The binder in this case came to cover a patch of strands and loops on C-type lectin domain family 4 member A, a surface that mixes acidic residues and asparagines with aromatic and aliphatic side chains.

Target sequence: MEAHLVVINSKEEQDFITQNMDTNVAYYVGLSDPEGQGHWQWVDQTPYNQSATFWHPGEPSYGGEHCVILNYRRQHTQWGWNNNICNLPQRLVCEMMKIYL

Starting design, a 76-residue minibinder: LPLGAAGNPLNAEEVDALSRHLAEIARRRGRPLADAELERLVDRFFEKNPQYDSPEARAGSLAAVRQRYDELRRAQ

Predicted starting complex, target first:
């Protein structure tokens, strides 16, 4: 069975996903910029909508970090996205796991 | 188990991945990273990835990353 990393289209969706996640763990989500040009793409080809993004303040940061993690920042007391190195061992949130969360 | 559990230095694969990223930054800038720049970028990595972070992880990982970065830079 094929699954893909989670696609997040709304604040309500992000809140649902994160309500049971460990604040000390980072999770890859299905957003990336594979060519390093600031052209963010969802894994399922959902159009990237700047009005429905949940980046941490100051993110995305400069290039070289083409994948996206969802993590908790205590300074802002909230979950958000930051761009990150793609080949690190991080947990994954897959679309199927969203149903069971 | 969560990957990169707190208190553990980065493993060899993680060190290699971060070191290659830093070498790529140096390559794009056209100059090697100064020691302080490398340390700051490693500190920034832990700030963005608190799941890896502890004093032991930072100290052990910085040494390994610096060594691997130097190896990669010399190979270029």
């Amino acid at each position: 069975m094929e699954a893909h990393l989670v696609v997040i289209n709304s604040k309500e969706e992000q809140d649902f996903i994160t309500q049971n996640m460990d604040t000390n763990v980072a999770y890859y989500v299905g957003l990336s910029d594979p060519e390093g040009q600031g052209h963010w793409q969802w894994v399922d080809q959902t159009p990237y909508n700047q009005s429905a993004t949940f980046w941490h303040p100051g993110e995305p940061s400069y290039g070289g970090e083409h994948c996206v993690i969802l993590n908790y920042r205590r300074q802002h007391t909230q979950w958000g996205w930051n761009n990150n190195i793609c080949n690190l061992p991080q947990r994954l949130v897959c679309e199927m796991m969203k149903i069971y969360l | 188990l969560p990957l990169g559990a707190a208190g553990n230095p980065l493993n060899a694969e993680e060190v290699d991945a971060l070191s290659r990223h830093l070498a790529e930054i140096a390559r794009r800038r056209g100059r090697p990273l100064a020691d302080a720049e490398l340390e700051r970028l490693v500190d920034r990595f832990f700030e963005k990835n608190p799941q890896y972070d502890s004093p032991e992880a930072r100290a052990g990982s910085l040494a390994a990353v610096r060594q691997r970065y130097d190896e990669l830079r010399r190979a270029q």

Nothing was measured at the bench: every structure and outcome here came from a predictive model. Each mutant carried several swaps in the binder and was compared with the incumbent, the best design up to that point.

## Mutant 1

Asparagine in place of Glu14 and Arg44, with isoleucine in place of Leu41, scored below the starting design. Neither could be placed reliably on the target, so contacts offered no explanation.

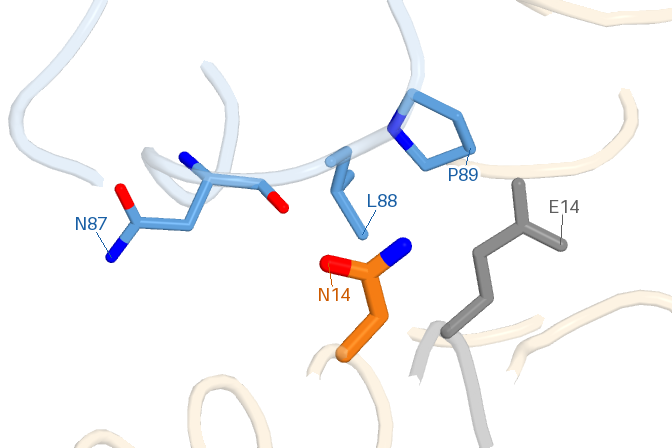
Asparagine (orange) in place of Glu14 (gray), with target Asn87, Leu88 and Pro89 (blue). In every panel, a dashed line is a polar contact in that particular model; a bond that most other predictions lack is treated as absent in the text.

## Mutant 2

Glutamate in place of Arg28, alanine of Pro32, phenylalanine of Leu33 and leucine of Tyr52 were computed to be unfavorable. The binder's position remained uncertain, and the starting design stayed.

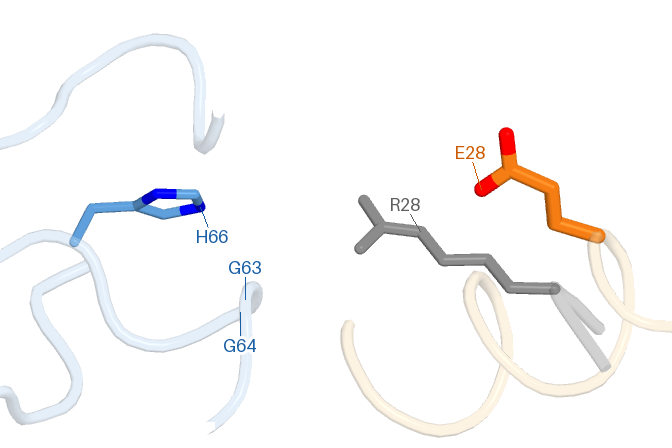
Glutamate in place of Arg28, with target Gly63, Gly64 and His66.

## Mutant 3

Threonine in place of Val15, valine of Ala17, phenylalanine of His21 and methionine of Gln51 scored above the start and were carried forward. A defined interface emerged. On the binder's first helix, Val17 lay against target Asn87 and Pro89, and Phe21 against target Gly64, Glu65 and Ile85. Its loop residue Met51 met target Asn24 and Ala26, while Thr15 found no lasting partner. The added nonpolar surface probably helped, though no swap could be credited alone.

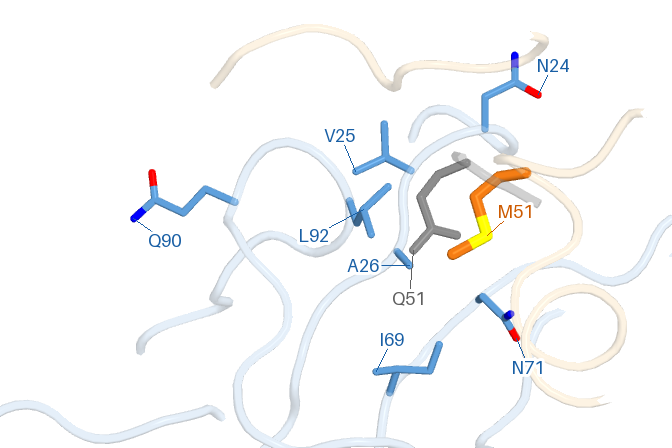
Methionine in place of Gln51, with target Asn24, Val25 and Ala26.

## Mutant 4

With phenylalanine in place of Ala5, serine of Glu14 and glutamate of Arg31, the design scored below the incumbent. Its placement became uncertain. Ala5 had touched target Arg91, and Glu14 had formed a salt bridge to that arginine, which neutral serine could not reproduce.

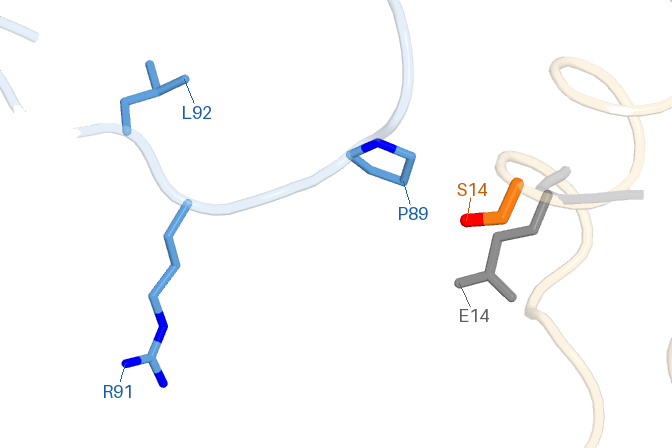
Serine in place of Glu14, with target Pro89, Arg91 and Leu92.

## Mutant 5

Proline in place of Ala6, phenylalanine of Tyr52 and arginine of Ala59 were computed to be highly unfavorable. Only Tyr52 had steadily touched the target, at Arg91 and Leu92. Without a dependable model of the new complex, the cause remained unclear.

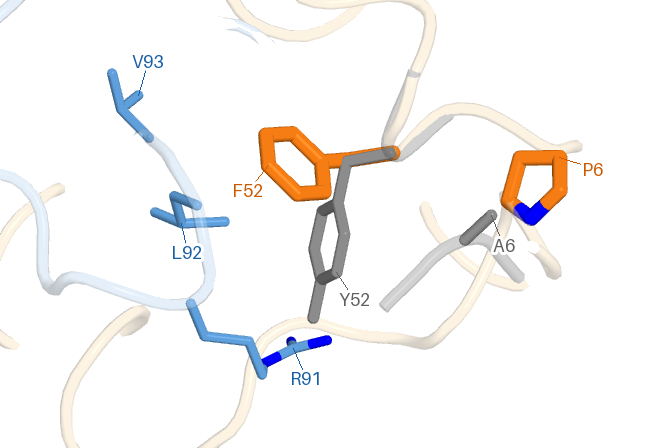
Phenylalanine in place of Tyr52 and proline of Ala6, with target Arg91, Leu92 and Val93.

## Mutant 6

Arginine in place of Glu13, serine of Glu14 and tryptophan of Phe45 scored far above the incumbent and were kept. The binder shifted. Arg13 retained the contact with target Pro89, Ser14 gave up the bridge to target Arg91, and Trp45 held target Leu88 but not Ile85.

Elsewhere, binder Leu18 reached target Leu88, and binder Phe21 and Arg40 reached target Tyr62. Phe21 left target Glu65, and binder Lys48 lost its links to target Glu59 and Ser61. The new packing plausibly outweighed these losses. Ser14 had also appeared in mutant 4, a reminder that an outcome belongs to the whole combination.

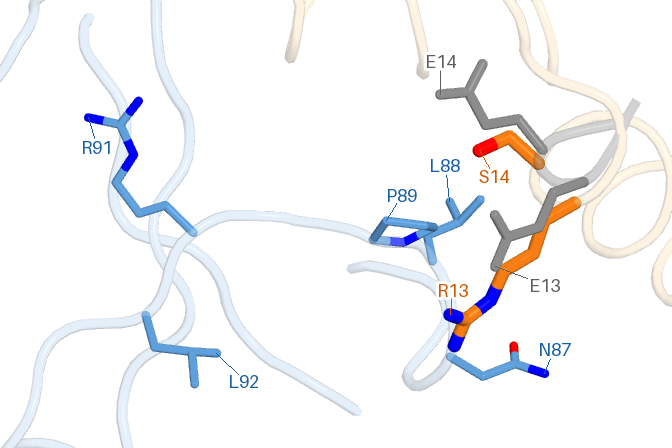
Serine in place of Glu14 and arginine of Glu13, with target Leu88, Pro89 and Arg91.

## Mutant 7

Glycine in place of Asn8, glutamate of Arg31 and phenylalanine of Tyr52 were computed to be favorable, giving a new incumbent. None of these positions steadily touched the target before or after. Binder Asn49 gained a hydrogen bond to target Gln90, suggesting an indirect benefit.

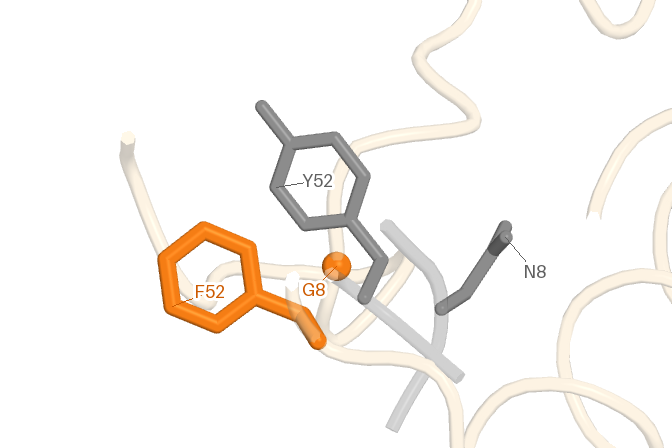
Glycine in place of Asn8 and phenylalanine of Tyr52, with the old binder overlaid on the new pose.

## Mutant 8

Threonine in place of Ser14, with histidine in place of Leu18 and Glu47, scored far below the incumbent. No clear binding mode remained. Leu18 had rested on target Leu88 and Glu47 had paired with target Arg73; histidine, polar but never ordinarily anionic, probably suited neither role.

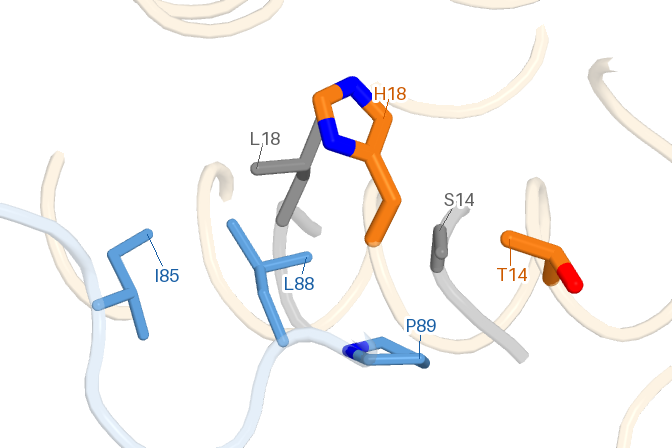
Threonine in place of Ser14 and histidine of Leu18, overlaid on the earlier pose, with target Ile85, Leu88 and Pro89.

## Mutant 9

Leucine in place of Ile25 and Met51, methionine of Arg40 and glycine of Leu41 were computed to be strongly unfavorable. Met40 and Leu51 preserved their predecessors' contacts, but where Leu41 had covered target Tyr62 and Ile85, glycine only grazed the tyrosine. Binder Leu18 also left target Leu88. Thinner packing and glycine's weak helix preference were likely causes.

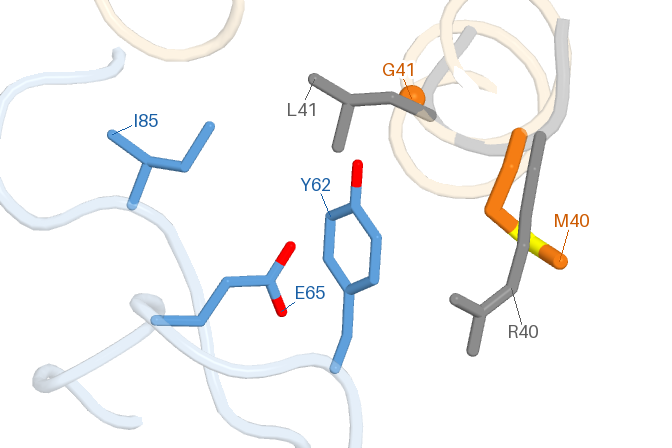
Glycine in place of Leu41 and methionine of Arg40, with target Tyr62, Glu65 and Ile85.

## Mutant 10

A design with methionine in place of Leu18, threonine of Ile25 and glutamate of Lys48 scored far below the incumbent. It could not be docked with confidence. Lys48 had formed a salt bridge with target Glu65 and hydrogen bonds to the target's Asn84 and Asn83 backbone. Reversing its charge presumably turned attraction into repulsion.

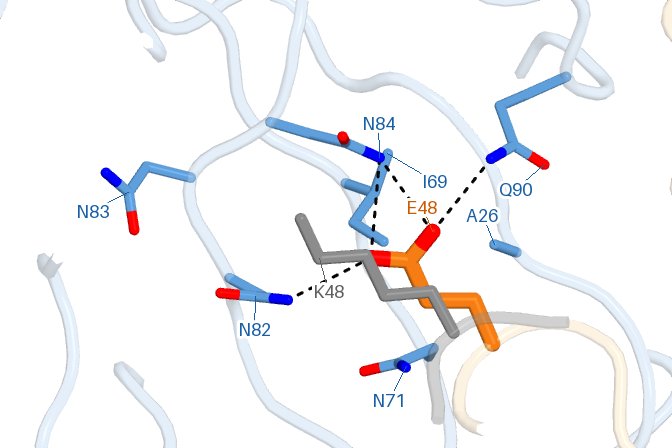
Glutamate in place of Lys48, with target Ile69, Asn82, Asn83 and Asn84.

## Mutant 11

Glutamate in place of Gly4, arginine of Val17 and alanine of Met51 were computed to be very unfavorable. Arg17 gained a hydrogen bond to the backbone of target Asn87 but lost valine's contact with target Leu88. Binder Trp45 also left that leucine, and binder Asn49 released target Gln90. The new bond apparently could not compensate.

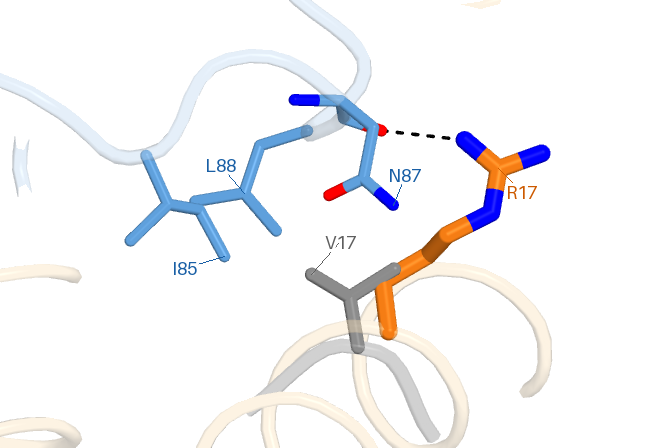
Arginine in place of Val17, with target Ile85, Asn87 and Leu88.

## Mutant 12

Tryptophan in place of Leu18, alanine of Glu37 and glutamine of Arg40 scored far below the incumbent, leaving the interface ill defined. Tryptophan may have been too bulky beside target Leu88, although replacing Arg40, which had leaned on target Tyr62, could also have mattered.

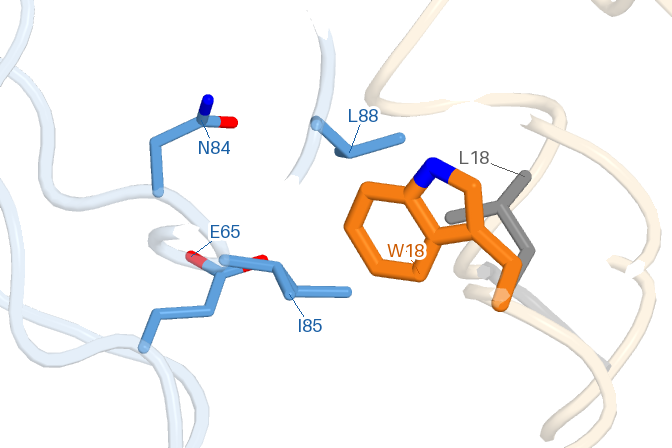
Tryptophan in place of Leu18, overlaid on the earlier pose, with target Ile85 and Leu88.

## Mutant 13

Together, alanine in place of Phe21, glutamate of Leu22 and histidine of Leu41 were computed to be highly unfavorable. No convincing complex emerged. Phe21 and Leu41 had both covered target Tyr62 and Ile85, and smaller or more polar side chains probably undid this hydrophobic cluster.

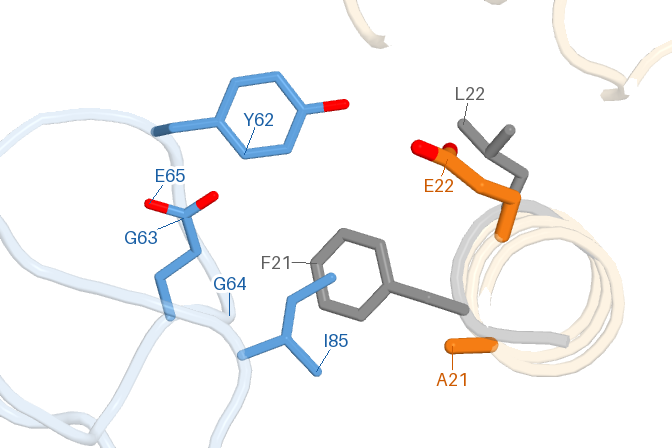
Alanine in place of Phe21 and glutamate of Leu22, overlaid on the earlier pose, with target Tyr62 and Ile85.

## Mutant 14

With isoleucine in place of Val17, aspartate of Leu18 and methionine of Phe21, the binder scored far below the incumbent and lost its defined position. Burying aspartate's charge against target Leu88 was a likely cost, as was removing the aromatic ring beside target Tyr62.

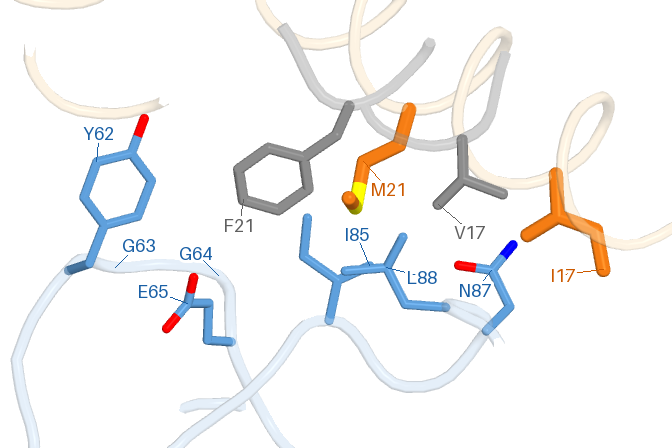
Methionine in place of Phe21 and isoleucine of Val17, overlaid on the earlier pose, with target Tyr62, Ile85 and Leu88.

## Mutant 15

Proline in place of Ser14, isoleucine of Val17 and glutamate of Leu22 scored far below the incumbent, with no reliable placement. Ser14 and Leu22 had only brushed the target, so contacts explained little. Proline may have distorted the first helix.

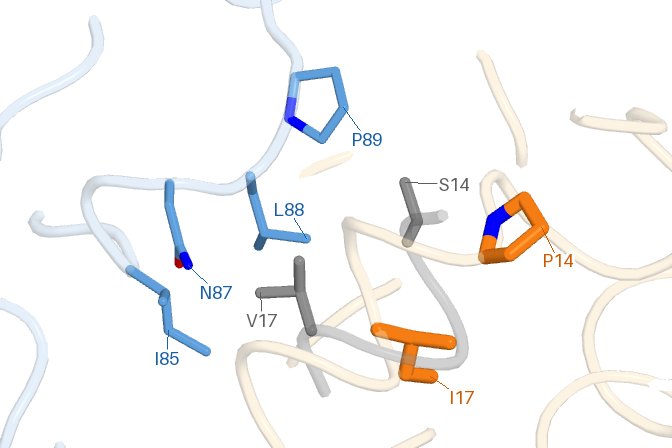
Isoleucine in place of Val17 and proline of Ser14, overlaid on the earlier pose, with target Asn87, Leu88 and Pro89.

## Mutant 16

Phenylalanine in place of Leu3 and Trp45, glutamate of Arg13 and histidine of Phe21 were computed to be strongly unfavorable. The binder moved, gaining some contacts at target Pro89 and Ile85, but its His21, Arg40 and Leu41 all missed target Tyr62, and its Leu18 left target Leu88. This reversed the packing gains of mutant 6, supporting their inferred value.

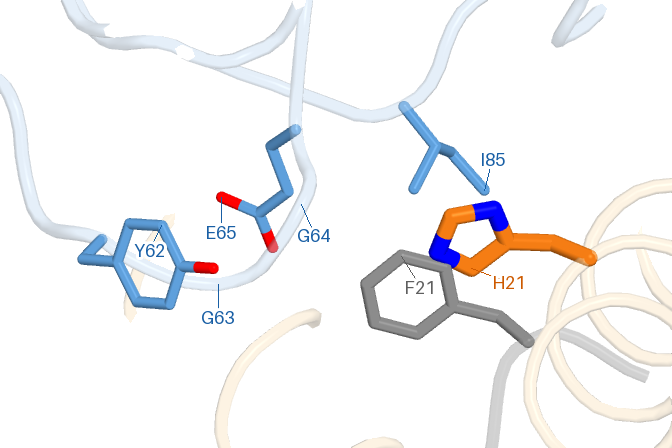
Histidine in place of Phe21, with target Tyr62, Gly64 and Ile85.

## Mutant 17

Glycine in place of Arg29 and Met51, with aspartate in place of Arg44, scored far below the incumbent. The binding mode became uncertain. Arg44 had bridged target Glu59 and Glu65 and hydrogen-bonded to target Ser61, Asn82 and Asn83. Short, negative aspartate was probably repelled from this acidic site.

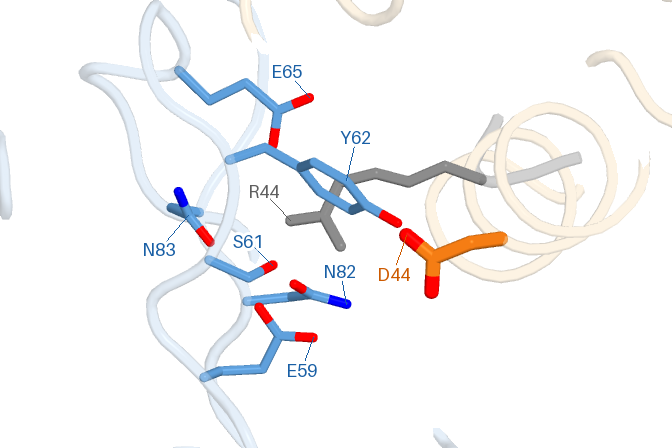
Aspartate in place of Arg44, with target Glu59, Ser61 and Glu65.

## Mutant 18

Methionine in place of Phe21, asparagine of Arg44 and tryptophan of Glu47 were computed to be very unfavorable, and gave no trustworthy complex. Neutral side chains could not supply the salt bridges to target Glu59, Glu65 and Arg73, which probably compounded the loss of Phe21's ring.

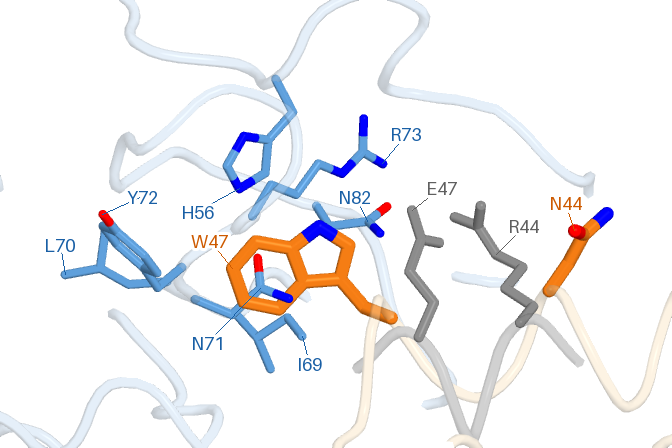
Asparagine in place of Arg44 and tryptophan of Glu47, overlaid on the earlier pose, with target Arg73 and Asn82.

## What the predictions favored

Mutant 7, which also carried the swaps of mutants 3 and 6, was the best overall and scored far above the start.

Final sequence: LPLGAAGGPLNARSTDVLSRFLAEIARRRGEPLADAELERLVDRWFEKNPMFDSPEARAGSLAAVRQRYDELRRAQ

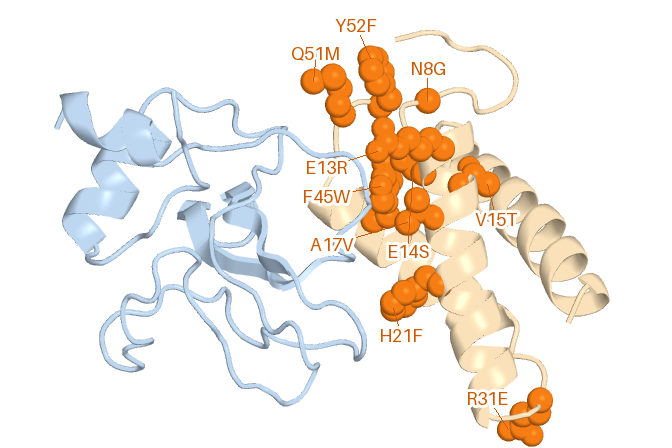
The final complex, with the target pale blue, the binder pale orange and side chains changed from the start as orange spheres.

The predictions favored nonpolar cover for the target's exposed hydrophobic residues: an aromatic ring at binder position 21 and leucine at 41 over target Tyr62 and Ile85, and the binder's Val17, Leu18 and Trp45 around target Leu88. They also favored long, positive side chains at binder positions 44 and 48, facing the target's glutamates and asparagines, and an acid at 47 opposite target Arg73. Binder Arg13, Asn49, Pro50 and Met51 completed the modelled interface.

Because swaps came in groups, these preferences remained inferences. On that footing, the predictions argued against acids at binder positions 44 and 48, small or polar residues at 21 and 41, charge at 17, polarity or great bulk at 18, and proline or glycine within the contacting helices.